# Fitting a helical minibinder to a cupin sheet

An exposed β-sheet offers a binder broad, shallow surfaces from which water must be excluded without burying unpaired charges. This site on a bacterial cupin domain-containing protein mixes aliphatic and aromatic side chains with charged ones, and a 71-residue minibinder meets it with two helices.

Target sequence: MGAGGLNVESADAGEPSLAEAEPDAGGCPEPQIIAAEALKTVAKPWGEERWLAHTNRYAGKILLLKKGHRLSLQYHERKHEVQYIDYGRVKYTLGTAKRPGEYREVVLEAGDVVVLPPGAVHRMEALEDTRFFEVSTPELEDIVRIEDDYGRAGPAL

Starting binder: MSEEEERRQREEQFEYVSEIIQILQRMRAKVERLLEGADEEDKEALKDAIEGLNEMIQQLEQIQNQLMAQQ

The two are predicted to dock like this:
């Protein structure tokens, strides 16, 4: 039993992305089986996550974050992401990994966009039920956790 | 599953995909506007996001075409 096999959930239930890129016989990928799986929903303790696409060039997700819940305070080393608030109200904690502990908070609402380059520290807390879209580069396991809520079992630790 | 249930499922999927496309188009418009005023630090991420949005919208439109062909 491998001591470092902690990426199991991403390699299994959440990783049909390689299968979704199953090209047909010409080496040309089919029109995106990944987009058909955009109807697939993954339940989370804070709400739910729907995958629109995960290819070797980008990832797209819809996230529904339930009122009163928040995600980890985290940043990414390589992932670039852009988030768009479709509806709701969400408090962001924002900073940079280059200046640890120097965070600011801003409340965002429908129509707002957040740009998160590598090193951008972020955490979202839903003040109301919130749906947001995330488009990013494809590094899904590129998470550096700074803080997490006690008692929350999250793979993003 | 009956043929009627399958057709209802496809219609529901079509409507859902249409909603998602519209939201992604609104997001793209916002990101394109942000790109016009962006610092160099943010431009790469915004360009990458626009490329991903374009491709994702195109693929969702392909799904809609497939769903319509099955009506």
């Amino acid at each position: 039993m491998g001591a470092g096999g902690l990426n199991v959930e991403s390699a299994d239930a959440g990783e049909p992305s390689l299968a979704e890129a199953e090209p047909d016989a010409g080496g040309c990928p089919e029109p995106q089986i990944i987009a058909a799986e955009a109807l697939k929903t993954v339940a989370k303790p804070w709400g739910e996550e729907r995958w629109l696409a995960h290819t070797n060039r980008y990832a797209g997700k819809i996230l529904l974050l339930k009122k009163g819940h928040r995600l980890s305070l985290q940043y990414h080393e390589r992932k670039h992401e852009v988030q768009y608030i479709d509806y709701g109200r969400v408090k962001y904690t924002l900073g940079t990994a280059k200046r640890p502990g120097e965070y600011r908070e801003v409340v965002l609402e429908a129509g707002d966009v957040v740009v998160l380059p590598p090193g951008a520290v972020h955490r979202m807390e839903a003040l109301e039920d919130t749906r947001f879209f995330e488009v990013s580069t494809p590094e899904l396991e590129d998470i550096v956790r700074i803080e997490d809520d006690y008692g929350r079992a999250g793979p993003a630790l | 599953m009956s043929e009627e249930e399958e057709r209802r499922q496809r219609e529901e999927q079509f409507e859902y995909v249409s909603e998602i496309i519209q939201i992604l188009q609104r997001m793209r418009a916002k990101v394109e506007r942000l790109l016009e005023g962006a610092d160099e630090e943010d431009k790469e991420a915004l360009k990458d996001a626009i490329e991903g949005l374009n491709e994702m919208i195109q693929q969702l439109e392909q799904i809609q075409n497939q769903l319509m062909a099955q009506q």

All structures and binding outcomes here are predictions from modelled interfaces, not measurements. Each trial alters the current lead, the best design so far, and is compared with it.

## Trial 1: L24V

Binder L24, in helix 1, rests against target L52 and F133. The L24V variant is predicted to underperform the starting design. V24 keeps no steady contact and the pose shifts, suggesting that valine is too short here.

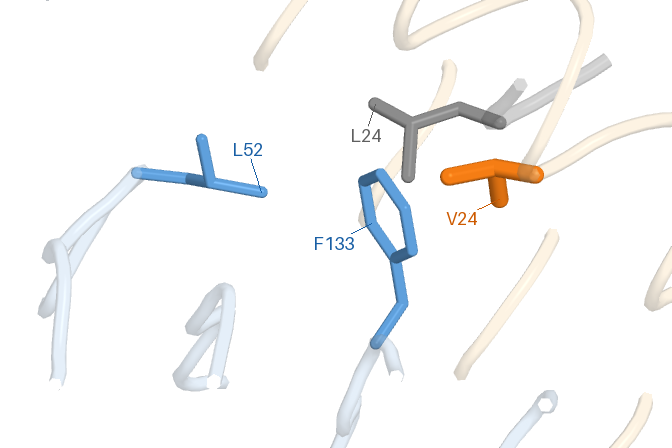
L24V beside target L52 and F133, with the old side chain gray, the new one orange and target residues blue. These views use one predicted model apiece and draw its polar contacts as dashes; the discussion ignores those that don't recur across predictions.

## Trial 2: M27D

Binder M27, in helix 1, covers target V82, Y84 and V135. With M27D in place, predicted binding falls sharply. No reliable pose emerges, probably because burying a carboxylate against this nonpolar patch is costly.

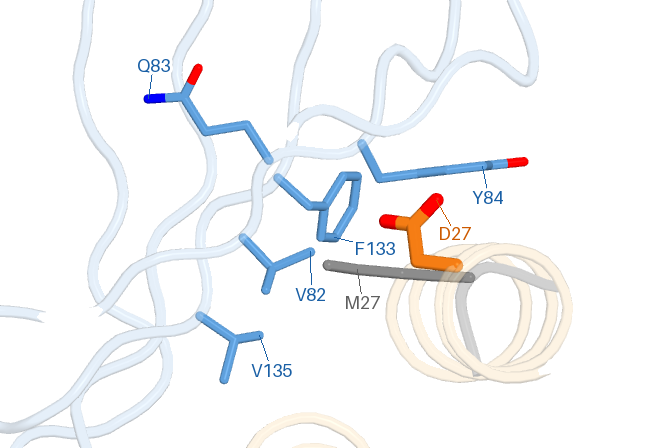
M27D laid onto the earlier pose, near target V82, Y84 and V135.

## Trial 3: M27F

The same methionine, over target V82, Y84 and V135, now becomes phenylalanine. After M27F, the binder shows a predicted gain in affinity and becomes the current lead.

F27 keeps those partners and adds target Q83 and F133, so the ring probably fills the patch more completely. The pose shifts, bringing binder Y16, K30 and I63 against target A36, Y84 and I34, respectively.

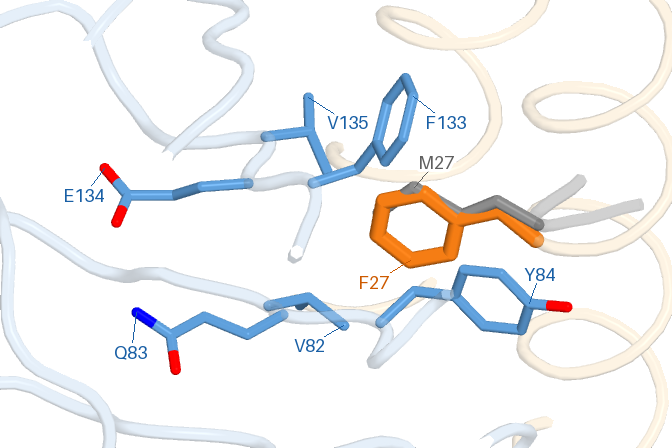
M27F among target V82, Q83, Y84, F133 and V135.

## Trial 4: L46Y/Q70F

In helix 2, binder L46 grazes target V82 and V115, while Q70 brushes target P31 and I33. Modelled binding after L46Y/Q70F moves downward, and the pair is dropped. Y46 meets target V115, but F70 finds no stable partner. These contacts do not explain the loss.

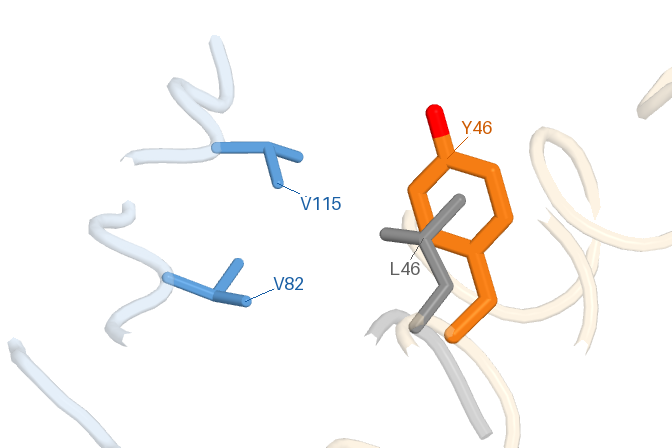
L46Y beside target V82 and V115.

## Trial 5: E55D/Q70M

Binder E55, in helix 2, forms a salt bridge with target R57 and leans on Y58; binder Q70 skims target P31 and I33. The E55D/Q70M variant is predicted to outperform the current lead and replaces it.

D55 trades the salt bridge for a hydrogen bond to target Y58, while M70 has no lasting contact. The pose shifts, parting binder Y16 from target A36 and binder I63 from target I34. The hydrogen bond may help, but neither substitution is tested alone.

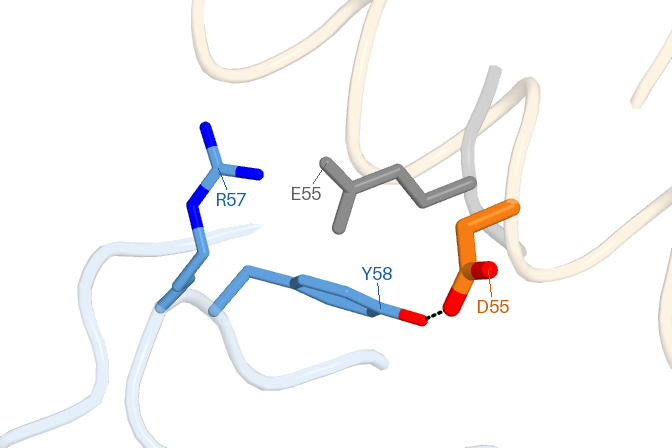
E55D beside target R57 and Y58.

## Trial 6: Y16F/I63L

Binder Y16, in helix 1, lies against target R50 and hydrogen-bonds to it; I63, in helix 2, touches target A35. With Y16F/I63L in place, predicted binding stays about level, so the current lead stands. F16 contacts target L39, R50 and I62, and L63 retains target A35. Added nonpolar contact may offset the missing hydrogen bond.

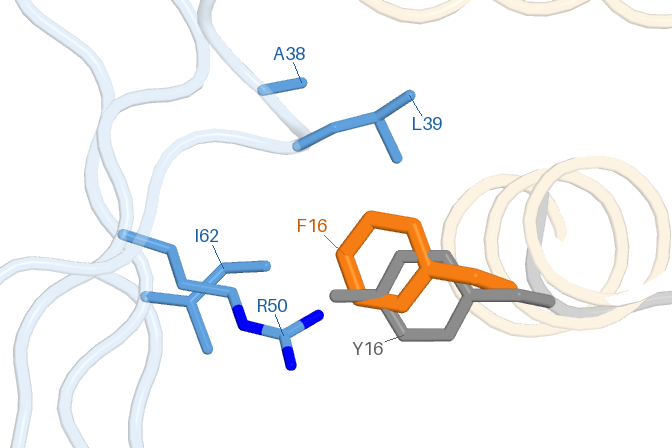
Y16F near target L39, R50 and I62.

## Trial 7: F27W

Binder F27 sits among target V82, Q83, Y84, F133 and V135. After F27W, the binder shows a large predicted loss in affinity. It cannot be placed with confidence, which suggests that the indole exceeds the space available to a phenyl ring.

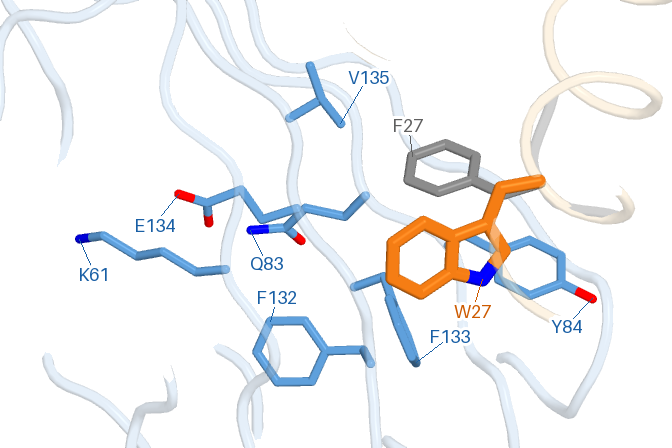
F27W laid onto the earlier pose, near target Y84, F133 and V135.

## Trial 8: I23N/M56F

Binder I23, in helix 1, contacts target Y84, D86 and F133; M56, in helix 2, contacts target L52, A53, Y58 and G60. Modelled binding after I23N/M56F moves steeply downward.

N23 hydrogen-bonds to target D86 but leaves Y84, and F56 adds target V135. The pose shifts, and binder R26 loses its salt bridge to target D86. Either a partly buried amide or the rigid ring could be responsible.

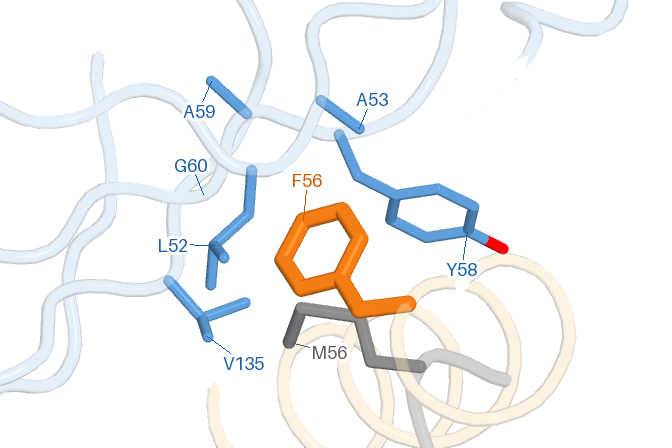
M56F among target L52, A53, Y58, G60 and V135.

## Trial 9: I20R/D55I

Binder I20, in helix 1, nestles among target L52, I62 and F133, while D55 hydrogen-bonds to target Y58. The I20R/D55I variant is predicted to underperform the current lead by far, and has no dependable pose. Arginine would bring charge into a hydrophobic cluster, and isoleucine cannot keep the hydrogen bond; both may contribute.

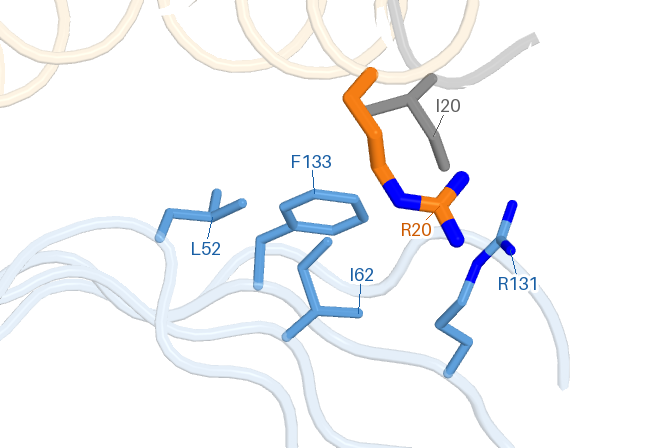
I20R near target L52, I62, R131 and F133.

## Trial 10: I23T/Q62E

Binder I23 touches target Y84, D86 and F133, and Q62, in helix 2, touches target P31. With I23T/Q62E in place, predicted binding holds roughly steady, and neither substitution is kept. T23 preserves isoleucine's partners, perhaps because it too is β-branched. E62 lets go of target P31, while binder Y16 regains target A36.

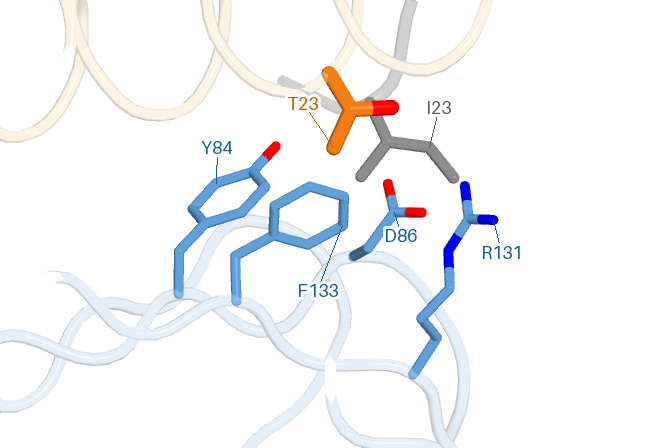
I23T beside target Y84, D86 and F133.

## Trial 11: Q13N/D55W

Binder Q13, in helix 1, only grazes target L39, whereas D55 hydrogen-bonds to target Y58. After Q13N/D55W, the binder shows a predicted loss in affinity.

N13 has no steady partner, and W55 meets target S17 and T55 in a shifted pose. Binder D42 gains target V115, but binder K30 and M56 lose target Y84 and Y58, respectively. The tryptophan may unseat the helices, although its effect is not isolated.

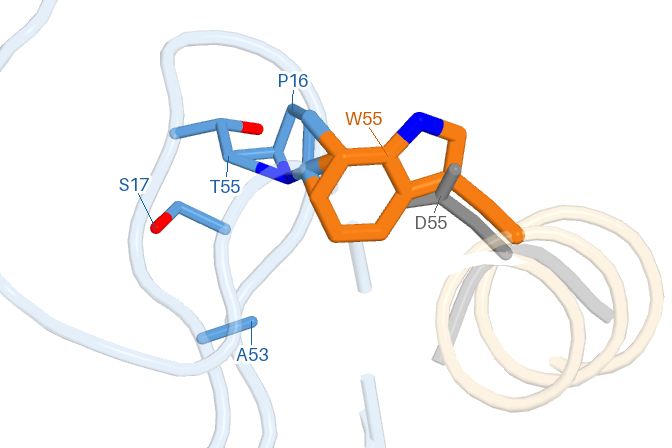
D55W near target S17 and T55, with the old binder laid onto the new pose.

## Trial 12: A49I

Binder A49, in helix 2, touches target V82. Modelled binding after A49I moves neither clearly up nor down, so alanine stays.

I49 additionally reaches target V135 and S136. As the pose shifts, binder M56 gains target V135 and binder I63 gains target I33, but the salt bridge from binder R26 to target D86 breaks. These changes plausibly cancel.

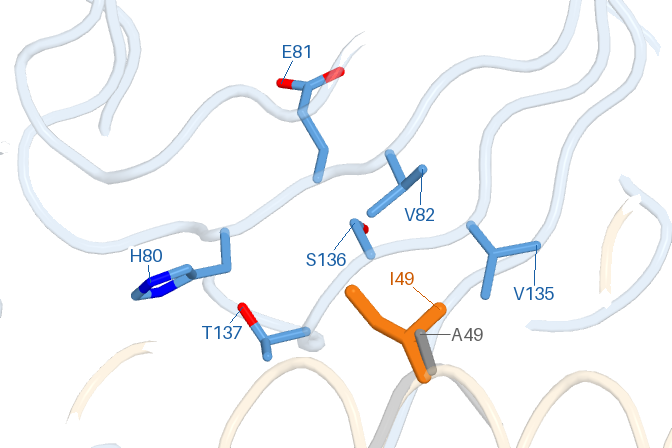
A49I near target V82, V135 and S136, with the old binder laid onto the new pose.

## Trial 13: Q62Y

Binder Q62 rests on P31 in a target loop. The Q62Y variant is predicted to roughly match the current lead, which is retained. The pose shifts and Y62 makes no persistent contact, suggesting that this position contributes little.

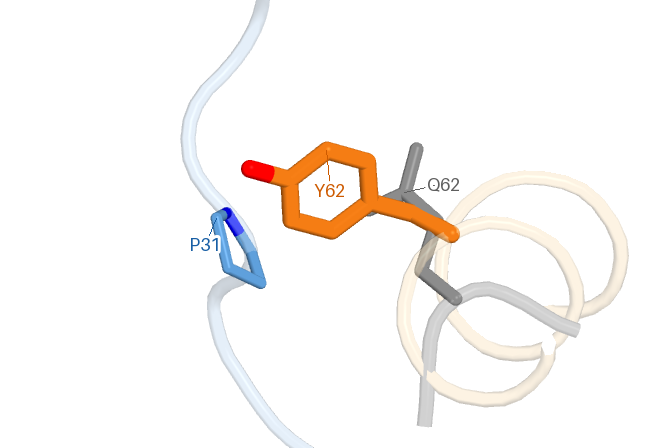
Q62Y beside target P31.

## Trial 14: A49W/D55I

Binder A49 contacts target V82, and D55 hydrogen-bonds to target Y58. With A49W/D55I in place, predicted binding drops steeply, and no trustworthy pose is found. Tryptophan may crowd the sheet, but D55I also appears in trial 9 and could contribute to both losses.

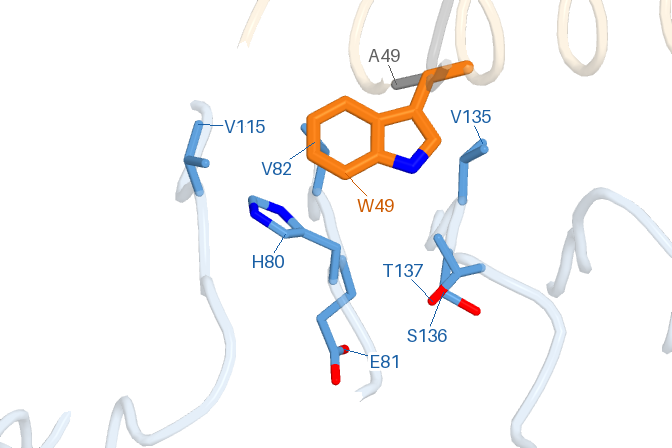
A49W near target H80, V82, V115 and V135.

## Trial 15: E19D/L24V

In helix 1, binder E19 forms a salt bridge with target R131, and L24 touches target L52 and F133. After E19D/L24V, the binder shows a large predicted loss in affinity.

D19 keeps the bridge, but V24 reaches only target F133. The pose shifts, removing binder D55's hydrogen bond to target Y58 and the contacts of binder K30 with target Y84 and binder M56 with target A53. Trial 1 implicates valine, though the shorter acid may add to the cost.

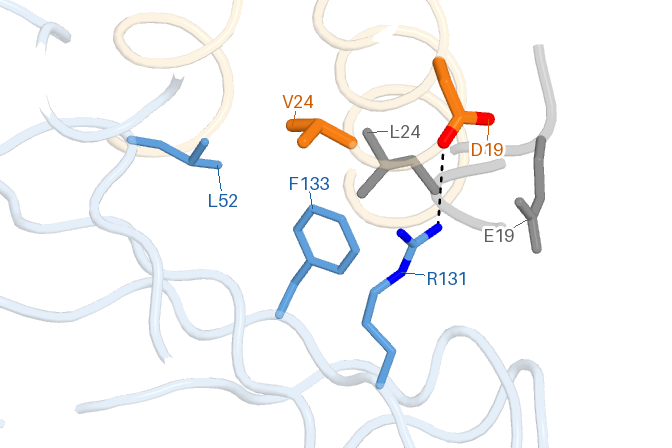
E19D/L24V beside target L52, R131 and F133.

## Trial 16: I23V

Binder I23 lies against target Y84, D86 and F133. Modelled binding after I23V moves upward, making this variant the current lead.

V23 keeps the same partners, while the pose shifts and binder Q13 reaches target E37. A smaller side chain that remains nonpolar and β-branched may let the helix settle better, an advantage that polar threonine and asparagine might lack.

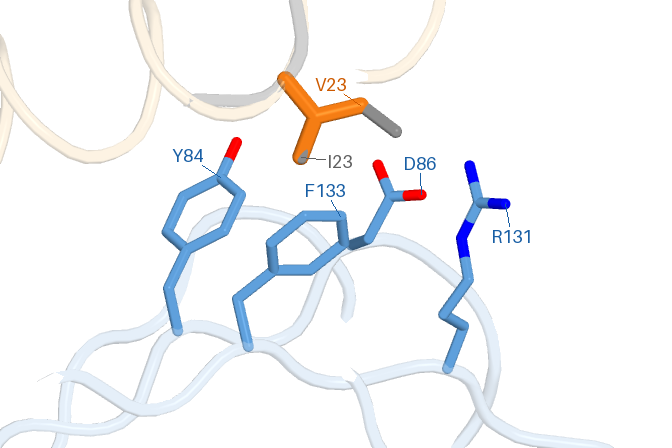
I23V near target Y84, D86 and F133, with the old binder laid onto the new pose.

## Trial 17: Q9R

Binder Q9, early in helix 1, has no regular contact with the target. The Q9R variant is predicted to bind about as well as the current lead and is not adopted. The pose shifts, but R9 also lacks a partner, probably because it lies outside the interface.

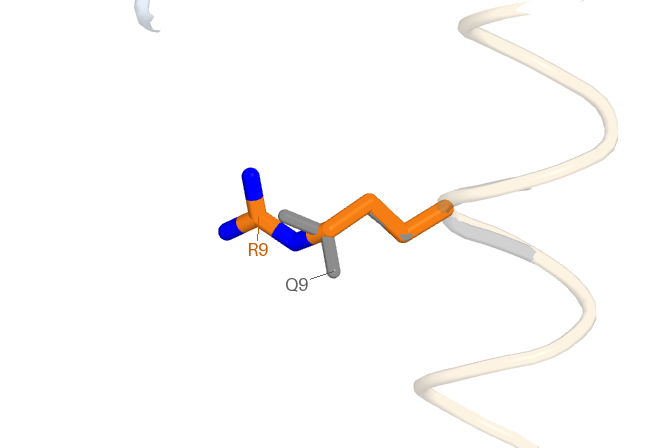
Q9R with the old binder laid onto the new pose and no target residue close enough to draw.

## Trial 18: D42L

Binder D42, in helix 2, has no stable target partner in the current lead. With D42L in place, predicted binding stays essentially level, and aspartate remains. L42 reaches target V115 while binder L53 loses target V135, possibly an even exchange.

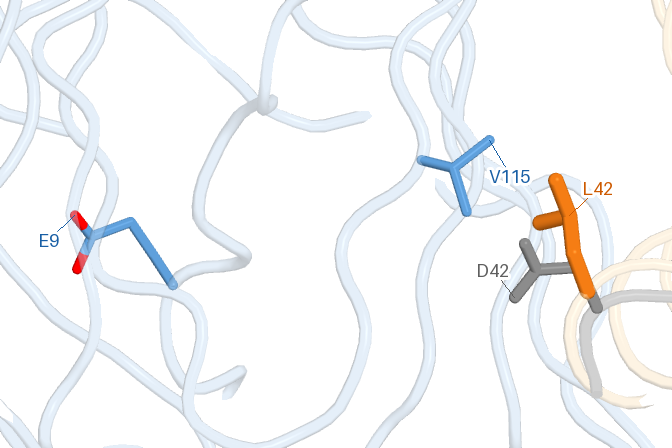
D42L near target E9 and V115.

## What the target asks of a binder

The best design is the lead from trial 16. It carries I23V/M27F/E55D/Q70M, has a confidently modelled interface and is predicted to bind far better than the start.

Final binder: MSEEEERRQREEQFEYVSEIIQVLQRFRAKVERLLEGADEEDKEALKDAIEGLNDMIQQLEQIQNQLMAMQ

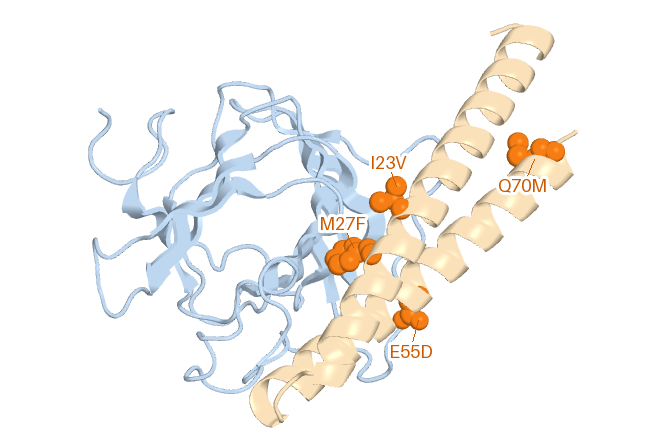
The final complex, with the target pale blue, the binder pale orange and the side chains of I23V/M27F/E55D/Q70M as orange spheres.

The predictions favor a closely sized nonpolar core on binder helix 1. Position 27 is best served by phenylalanine over target V82, Y84, F133 and V135, position 23 by valine, and position 24 by leucine long enough to span target L52 and F133. Binder I20 and, on helix 2, M56 extend this core, although neither is varied alone.

Polar side chains suit the rim, where binder E19, R26 and E51 pair with target R131, D86 and R57, respectively. Aspartate is favored at binder position 55, beside target Y58, though only paired substitutions support this and its hydrogen bond is absent from the final model.

Larger or more hydrophobic side chains at the periphery bring no predicted gain. Above all, the predictions favor keeping charge and oversized rings out of the core, and avoiding a shorter side chain at binder position 24.